# Recognition of an AcrR family regulator by a minibinder

The surface covered by this binder is built mostly from helices, with aromatic and aliphatic side chains lying among polar and charged ones. It belongs to an AcrR family transcriptional regulator from Negativicoccus succinicivorans. The binder, a chain of 72 residues, meets it with several β-strands and their adjoining loops.

Target sequence: MKDKILKTAEKVITRRGTKFTMDELAAALNMSKRTLYEQFASKEELIETIFLVRMDRWEEYHHKLMEDAEIPVERFLHDYFIPSSKDYTIVTSELLGLLLRHYPNVKEKLLARSENEWERLEAYLTRQKEAGNIETPDIQVLIFILQSLMVFATSKYVENNDAKQYMKSLEDSIAVVLTGILPKK

Starting binder sequence: NDDDNLIIFREKEPDLELTIVYDKDTGNIRIVLLFFNKDGRPLFVIIITISEDGEVQVFEFGPGFLSSSDDD

Co-folded model of the target and the binder:
């Protein structure tokens, strides 16, 4: 039931923008307003859930990569940061507008979730260092370098208007990082 | 000359850097949202391209919230 409500809400948001109402959503679902509010107590909770489900999917993907003992660390870092360019999918501009303009509390929760994912990555890379699969004097410095690649890649994208060049710059940067942390021989 | 063909607007808040680029040659608009934690560390980035014909592409990087291609 909740998944159907979320999919229909995204369609309504795309059509109506930030001004959609819970009444409009209930009508689109052919359900009573009371039934809808039993699932989502407010419009803010509905919007929050749309974003949190996306974060859950990303966190699950990262978790699967981290738990797969057959994935070597060099492939892990690539797959963690560099999704296929063919599969870059869309968070609608309407959803982003809702987050930035109308629901700052939801934005704060998403930022906290993203920070937790960096902490999980730190823990994973610490285990890889302890296992001898990477060599670095300081995991915190490695994490900071990986975070800083986002700033570098966005600067390249601002200048170049080409998503493929952006992804290639990121791929090349990850390759440089790997050269510095993989064990010799 | 390529720099002269770009109109760049940038605004920074403690948790967000917004950059909007208009490319006069192609008519494309690029919107870059770079998000930060309280210590100023980058968390994730969202990139939106709006082409002259109004097509929108969105790209995300980092532990963010990319939508999957299975829009079910």
């Amino acid at each position: 039931m909740k998944d159907k409500i979320l999919k229909t809400a995204e369609k309504v948001i795309t059509r109506r923008g930030t001004k959609f109402t819970m009444d409009e959503l209930a009508a689109a679902l052919n359900m009573s307003k009371r039934t809808l509010y039993e699932q989502f107590a407010s419009k803010e909770e509905l919007i929050e859930t749309i974003f949190l489900v996306r974060m859950d999917r990303w966190e699950e993907y990262h978790h699967k990569l981290m738990e797969d003992a057959e994935i070597p660390v060099e492939r892990f870092l690539h797959d963690y940061f560099i999704p296929s360019s063919k599969d870059y999918t869309i968070v609608t501009s309407e959803l982003l507008g809702l987050l930035l303009r109308h629901y700052p509390n939801v934005k704060e929760k998403l930022l906290a979730r993203s920070e937790n994912e960096w902490e999980r990555l730190e823990a994973y890379l610490t285990r890889q260092k302890e296992a001898g699969n990477i060599e670095t004097p300081d995991i915190q410095v490695l994490i900071f370098i990986l975070q800083s690649l986002m700033v570098f890649a966005t600067s390249k994208y601002v200048e170049n208007n080409d998503a493929k060049q952006y992804m290639k710059s990121l791929e090349d940067s990850i390759a440089v990082v790997l050269t510095g942390i993989l064990p010799k021989k | 000359n390529d720099d002269d063909n770009l109109i760049i607007f940038r605004e920074k808040e403690p948790d967000l850097e917004l950059t909007i680029v208009y490319d006069k040659d192609t008519g494309n608009i690029r919107i870059v949202l770079l998000f930060f934690n309280k210590d100023g560390r980058p968390l994730f980035v969202i990139i939106i391209t709006i082409s002259e014909d109004g097509e929108v592409q969105v790209f995300e990087f980092g532990p963010g919230f990319l939508s999957s291609s299975d829009d079910d």

All structures and binding outcomes here are computational estimates, and none has been measured. Each design mutates the template, meaning the best binder so far, and is compared with it.

## Strand 4 and the C-terminal loop

Should I47F and S67A be made together, recognition of the target is predicted to improve greatly. On binder strand 4, Ile47 lies against the target's Tyr157 and Tyr166, whereas Phe47 meets Tyr157 and Ala153. In the binder's C-terminal loop, Ser67 only grazes the surface, while Ala67 rests on target Trp58. Binder Val45 also gains target Met150, and binder Phe61 gains target Ile82 and Ile174. Better nonpolar packing is a plausible cause, though neither mutation can be credited alone. Both enter the template.

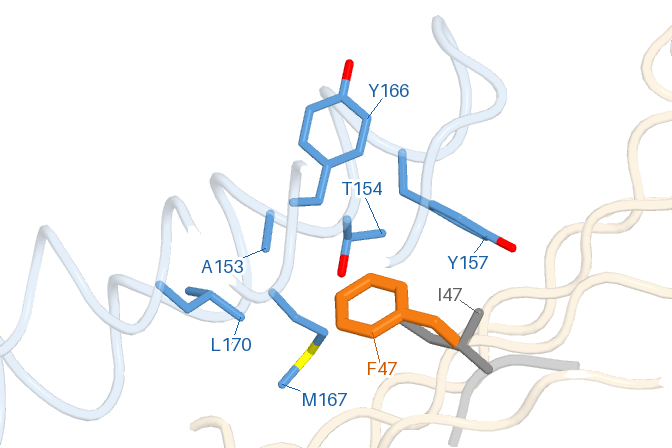
I47F, with the old side chain in gray, the new one in orange, and target Ala153, Thr154, Tyr157, Tyr166, Met167 and Leu170 in blue. Each close-up shows one of several predicted models, with close polar atoms joined by dashes; the text counts only contacts that most of the models share.

As for A67P, this design is expected to bind about as tightly as the template. Proline leans on target Arg54 where alanine meets Trp58. Elsewhere, binder Arg30 gains a hydrogen bond to target Asn161, and binder Phe61 loses target Ile82 and Ile174. The gains and losses may offset one another, and Ala67 stays.

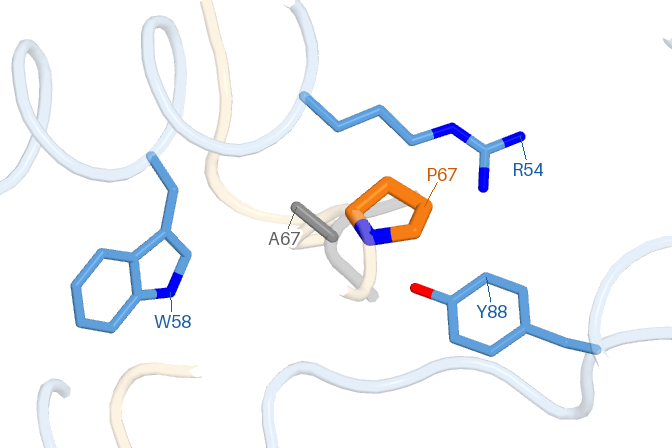
A67P beside target Arg54, Trp58 and Tyr88.

## Across the strands

The V58N design's predicted affinity is far lower than the template's. Val58, on binder strand 5, makes only glancing contact with target Tyr88, yet the asparagine variant cannot be placed reliably on the target. So slight a contact does not explain the loss. One possibility is that the strand needs valine, whose β-branched side chain suits an extended backbone better than asparagine does.

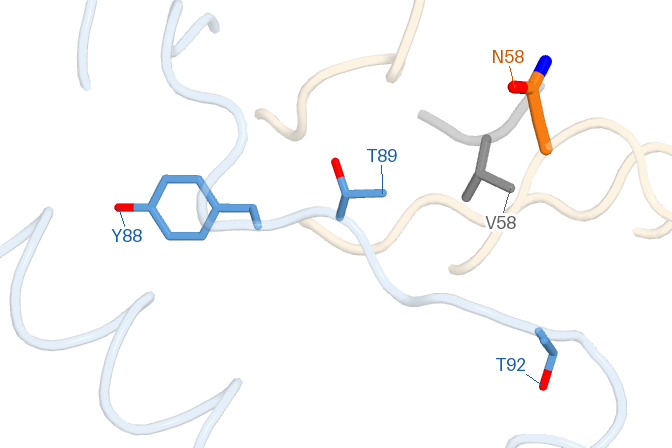
V58N with target Tyr88, Thr89 and Thr92.

For E17L with F35L, the computed affinity shows a steep decline from the template. Glu17 on binder strand 2 merely brushes target Thr154, while Phe35 on strand 3 sits against target Leu100 and Leu111. The double mutant has no dependable binding geometry. Leucine may be too small to span that hydrophobic patch, but the change at position 17 could also be responsible.

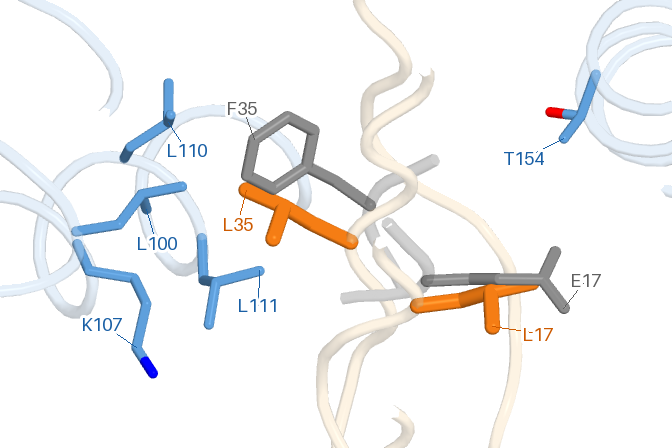
F35L and E17L with target Leu100, Lys107, Leu110, Leu111 and Thr154.

If F47P and Q57E are introduced, modelled recognition deteriorates sharply. In the template, Phe47 covers target Ala153 and Tyr157, and Gln57 on strand 5 has no lasting contact with the target. The new contacts are uncertain because no convincing complex emerges. Proline removes both the aromatic ring and a backbone hydrogen-bond donor used in strand pairing, which makes it a likely suspect, although the added charge is not tested separately.

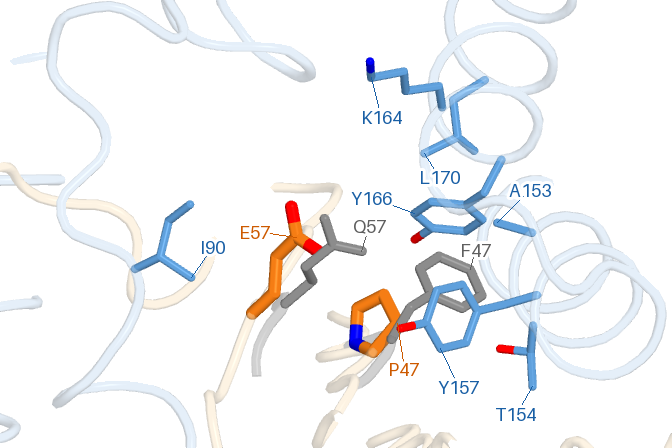
F47P and Q57E with target Ile90, Ala153, Thr154, Tyr157, Lys164, Tyr166 and Leu170.

With F47A and L66F, the binder is predicted to hold the target more loosely. Ala47 still reaches target Tyr157 but gives up Ala153. In the binder's loop, Leu66 skims target Trp58 and Tyr88, whereas Phe66 finds no consistent partner. Binder Phe61 loses target Phe81 and Ile82, and new contacts, from binder Phe44 to target Leu110 and binder Glu60 to target Tyr88, apparently do not compensate. The template is unchanged.

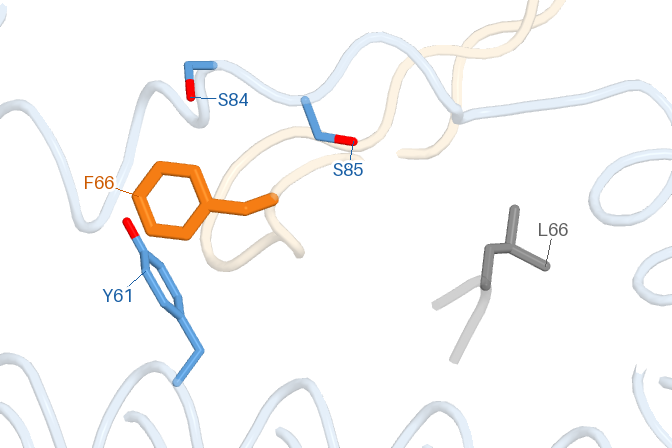
L66F, with the old binder laid onto the new pose, near target Tyr61, Ser84 and Ser85.

The design carrying P42L and I46Y appears, by computation, to have much lower affinity than the template. Binder Pro42, in the loop before strand 4, nestles against target Gln147 and Met150 and makes a backbone hydrogen bond to Gln147. Binder Ile46 meets target Leu96. The variant has no trustworthy placement. Leucine may loosen a loop that proline holds in shape, or tyrosine may be too bulky beside target Leu96.

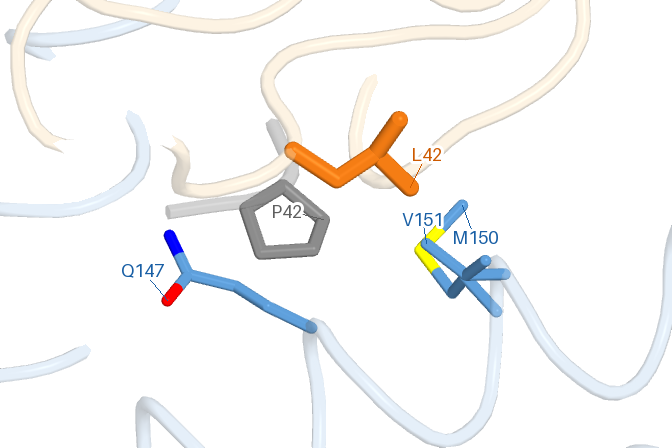
P42L with target Gln147, Met150 and Val151.

The affinity estimate for F47N alone is a large decline from the template. The ring that lies on target Ala153 and Tyr157 gives way to a short polar amide, and the binder no longer settles into a well-defined position. This single mutation shows that position 47 matters in its own right. Taken with the isoleucine, proline and alanine designs, it suggests a preference for a large hydrophobic residue compatible with a strand. Phe47 is retained.

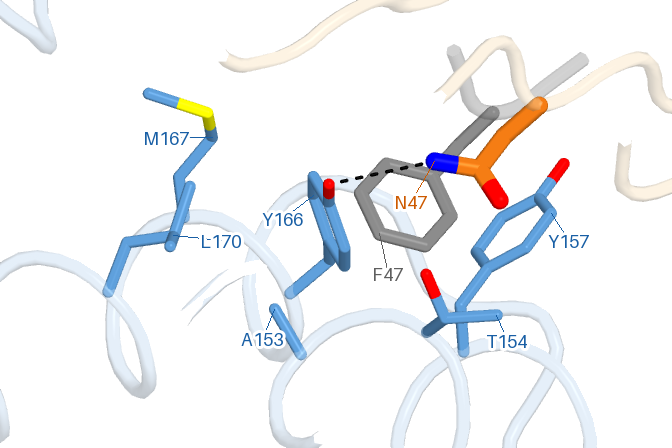
F47N amid target Ala153, Thr154, Tyr157, Tyr166, Met167 and Leu170.

## Polar contacts and their nonpolar neighbors

Should N37H be made, recognition is expected to deteriorate. In the loop after binder strand 3, both asparagine and histidine touch target Glu115 and hydrogen-bond to it. The differences lie nearby. Binder Arg41 trades its hydrogen bond with target Gln147 for a salt bridge to Glu115, and binder Leu43 loses target Ser114. Binder Asp39 also no longer sits close to the like charge of target Glu115. The larger ring may rearrange the loop at a cost that outweighs these electrostatic benefits.

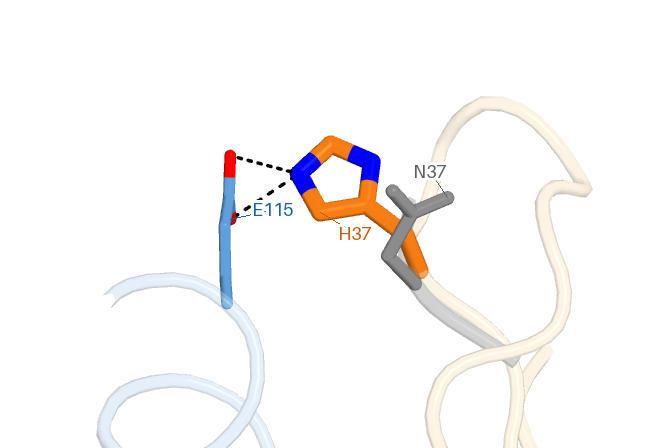
N37H next to target Glu115.

In the case of D23S with F59G, predicted binding is far looser. On binder strand 2, Ser23 forms a hydrogen bond to target Asn161, which Asp23 hardly reaches. On strand 5, however, Phe59 presses against target Ala163 and Met167, while Gly59 only grazes Tyr88. Binder Ile48 gains target Ser93, and binder Phe44 loses target Leu111. Removing an aromatic side chain and making the strand more flexible probably costs more than the hydrogen bond returns, though the mutations are not separated.

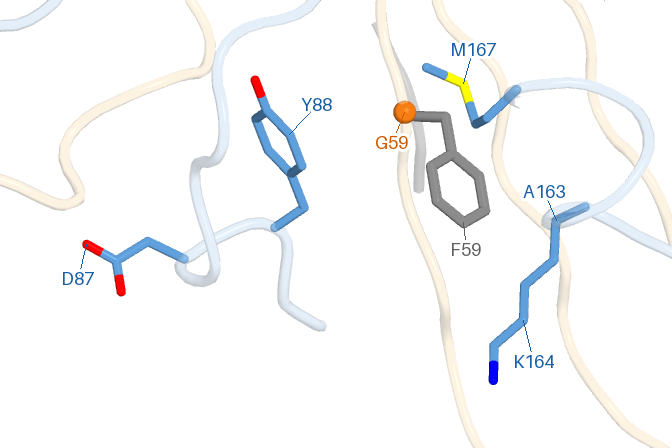
F59G with target Asp87, Tyr88, Ala163, Lys164 and Met167.

Compared with the template, the design with D15I and T49I has a much lower modelled affinity. The binder's loop residue Asp15 forms a salt bridge with target Lys107 and touches Leu111, and Thr49 on binder strand 4 hydrogen-bonds to target Tyr157. Isoleucine's side chain can make neither polar interaction, and no reliable complex is obtained. Either loss, or both, may account for the result.

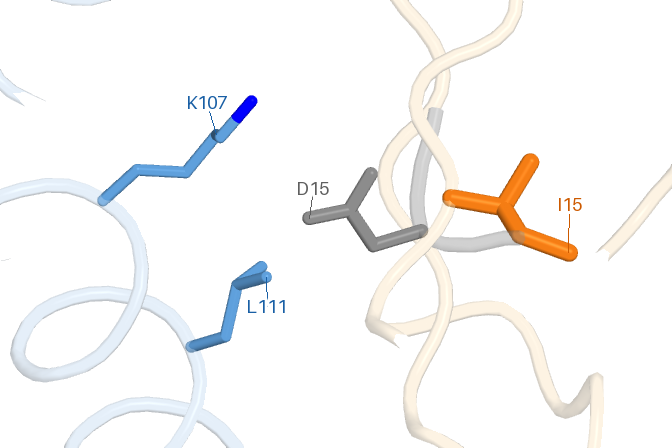
D15I beside target Lys107 and Leu111.

For F35Y with R41E, the prediction is a severe drop in affinity. Binder Phe35 rests on target Leu100 and Leu111, and binder Arg41 lies along target Gln147 and hydrogen-bonds to it. Where the variant would sit is unclear. Tyrosine may bring a hydroxyl into a nonpolar patch, while glutamate adds negative charge to a loop already near target Glu115. Neither mutation is carried forward.

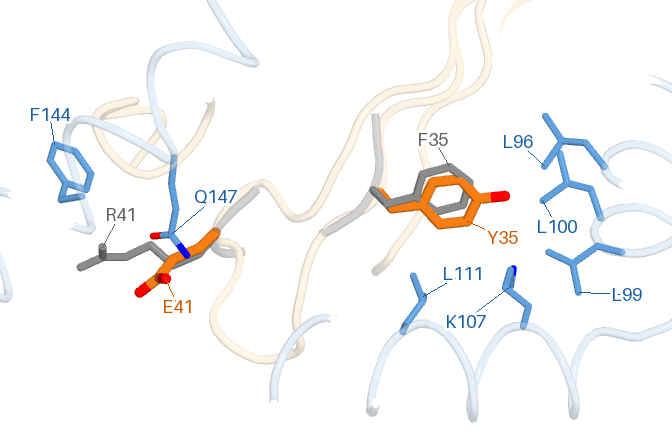
F35Y and R41E, with the variant laid onto the earlier design's pose, among target Leu96, Leu99, Leu100, Lys107, Leu111, Phe144 and Gln147.

## From strands 3 and 5 to the C-terminus

If V32I and V56I are made, recognition is predicted to continue essentially unaltered. Like valine, Ile32 on binder strand 3 meets target Thr154 and Tyr157, and either residue at binder position 56 just brushes target Ser93. Binder Arg30 gains a hydrogen bond to target Asn161, while binder Phe61 loses target Ile174. The extra bulk seems to be tolerated without benefit, and the template keeps its valines.

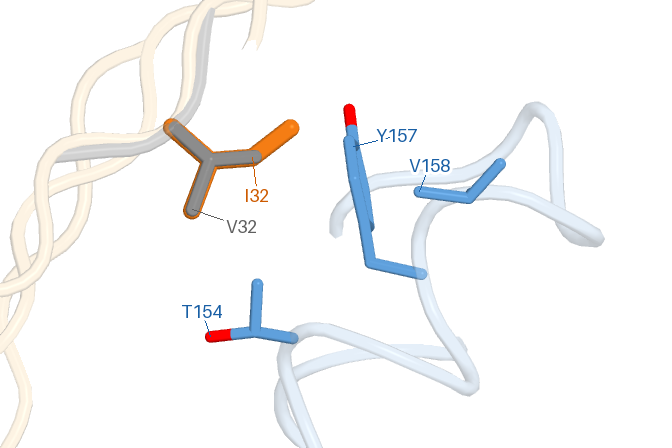
V32I with target Thr154, Tyr157 and Val158.

As for E60Q, this design is expected to bind more tightly. Glu60, on binder strand 5, lightly touches target Phe81 and Met167. Gln60 does the same and also skims target Trp58, Pro83 and Tyr88. These faint contacts do not by themselves explain the gain, but a neutral amide may be easier than a carboxylate to shield from water in such nonpolar surroundings. Gln60 joins the template.

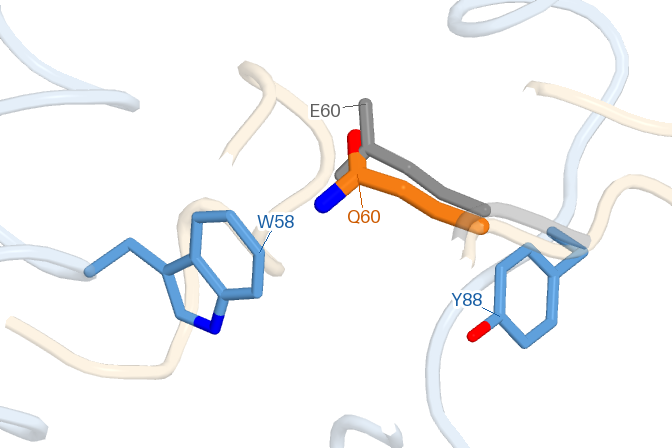
E60Q with target Trp58 and Tyr88.

The design combining F65P and S68I has a higher predicted affinity than the template. In the binder's C-terminal loop, Phe65 contacts target Phe51, Met55, Leu96, Leu99 and Leu110, of which Pro65 keeps Phe51 and Leu110. Binder Ser68 scarcely reaches target Arg57 and Lys86, whereas Ile68 lies against Arg57, Trp58 and Tyr61. Binder Phe35 gains target Lys107, and binder Ala67 loses a backbone hydrogen bond to target Arg54. Proline may stiffen the loop while isoleucine covers an aromatic patch, but their separate contributions are unknown. Both are kept.

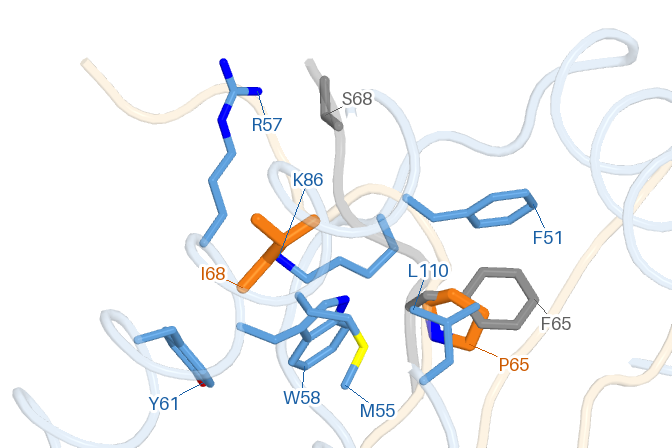
F65P and S68I with target Phe51, Met55, Arg57, Trp58, Tyr61, Lys86 and Leu110.

## The interface as a whole

The best design carries I47F, E60Q, F65P, S67A and S68I. It is predicted to bind far better than the starting binder, and its interface is modelled with confidence.

Final binder sequence: NDDDNLIIFREKEPDLELTIVYDKDTGNIRIVLLFFNKDGRPLFVIFITISEDGEVQVFQFGPGPLAISDDD

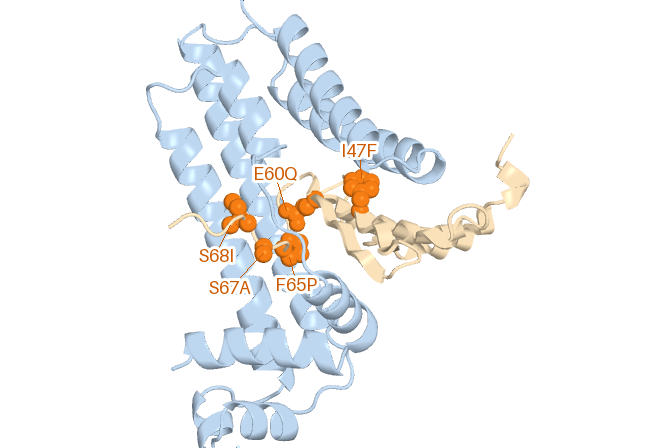
The whole final complex, with the target in pale blue, the binder in pale orange and the side chains that differ from the start as orange spheres.

The predictions favor hydrophobic strands laid against the target's helices. The clearest preference is for a large nonpolar side chain at binder position 47, where phenylalanine meets target Ala153, Tyr157 and Tyr166 in the final complex. Paired mutations also support keeping binder Phe35 against target Leu100 and Leu111, Ile46 against target Leu96, and Phe59 against target Met167. Binder Phe61 occupies a nonpolar site around target Phe81 and Met150, although it is never varied. On strand 5, valine is favored over asparagine at 58, and neutral glutamine over glutamate at 60.

Around this core, the favored designs retain matched polar partners: binder Asp15, Asn37 and Thr49 with target Lys107, Glu115 and Tyr157, respectively. They keep binder Arg41 and Pro42 beside target Gln147, and give the C-terminal loop nonpolar residues at 65, 67 and 68, facing the target helix that carries Trp58. The predictions weigh against small or polar residues at the aromatic positions, proline or glycine within the strands, and hydrophobic replacements for the polar partners. An added hydrogen bond or salt bridge is not enough to improve predicted binding in these designs when packing is lost along with it.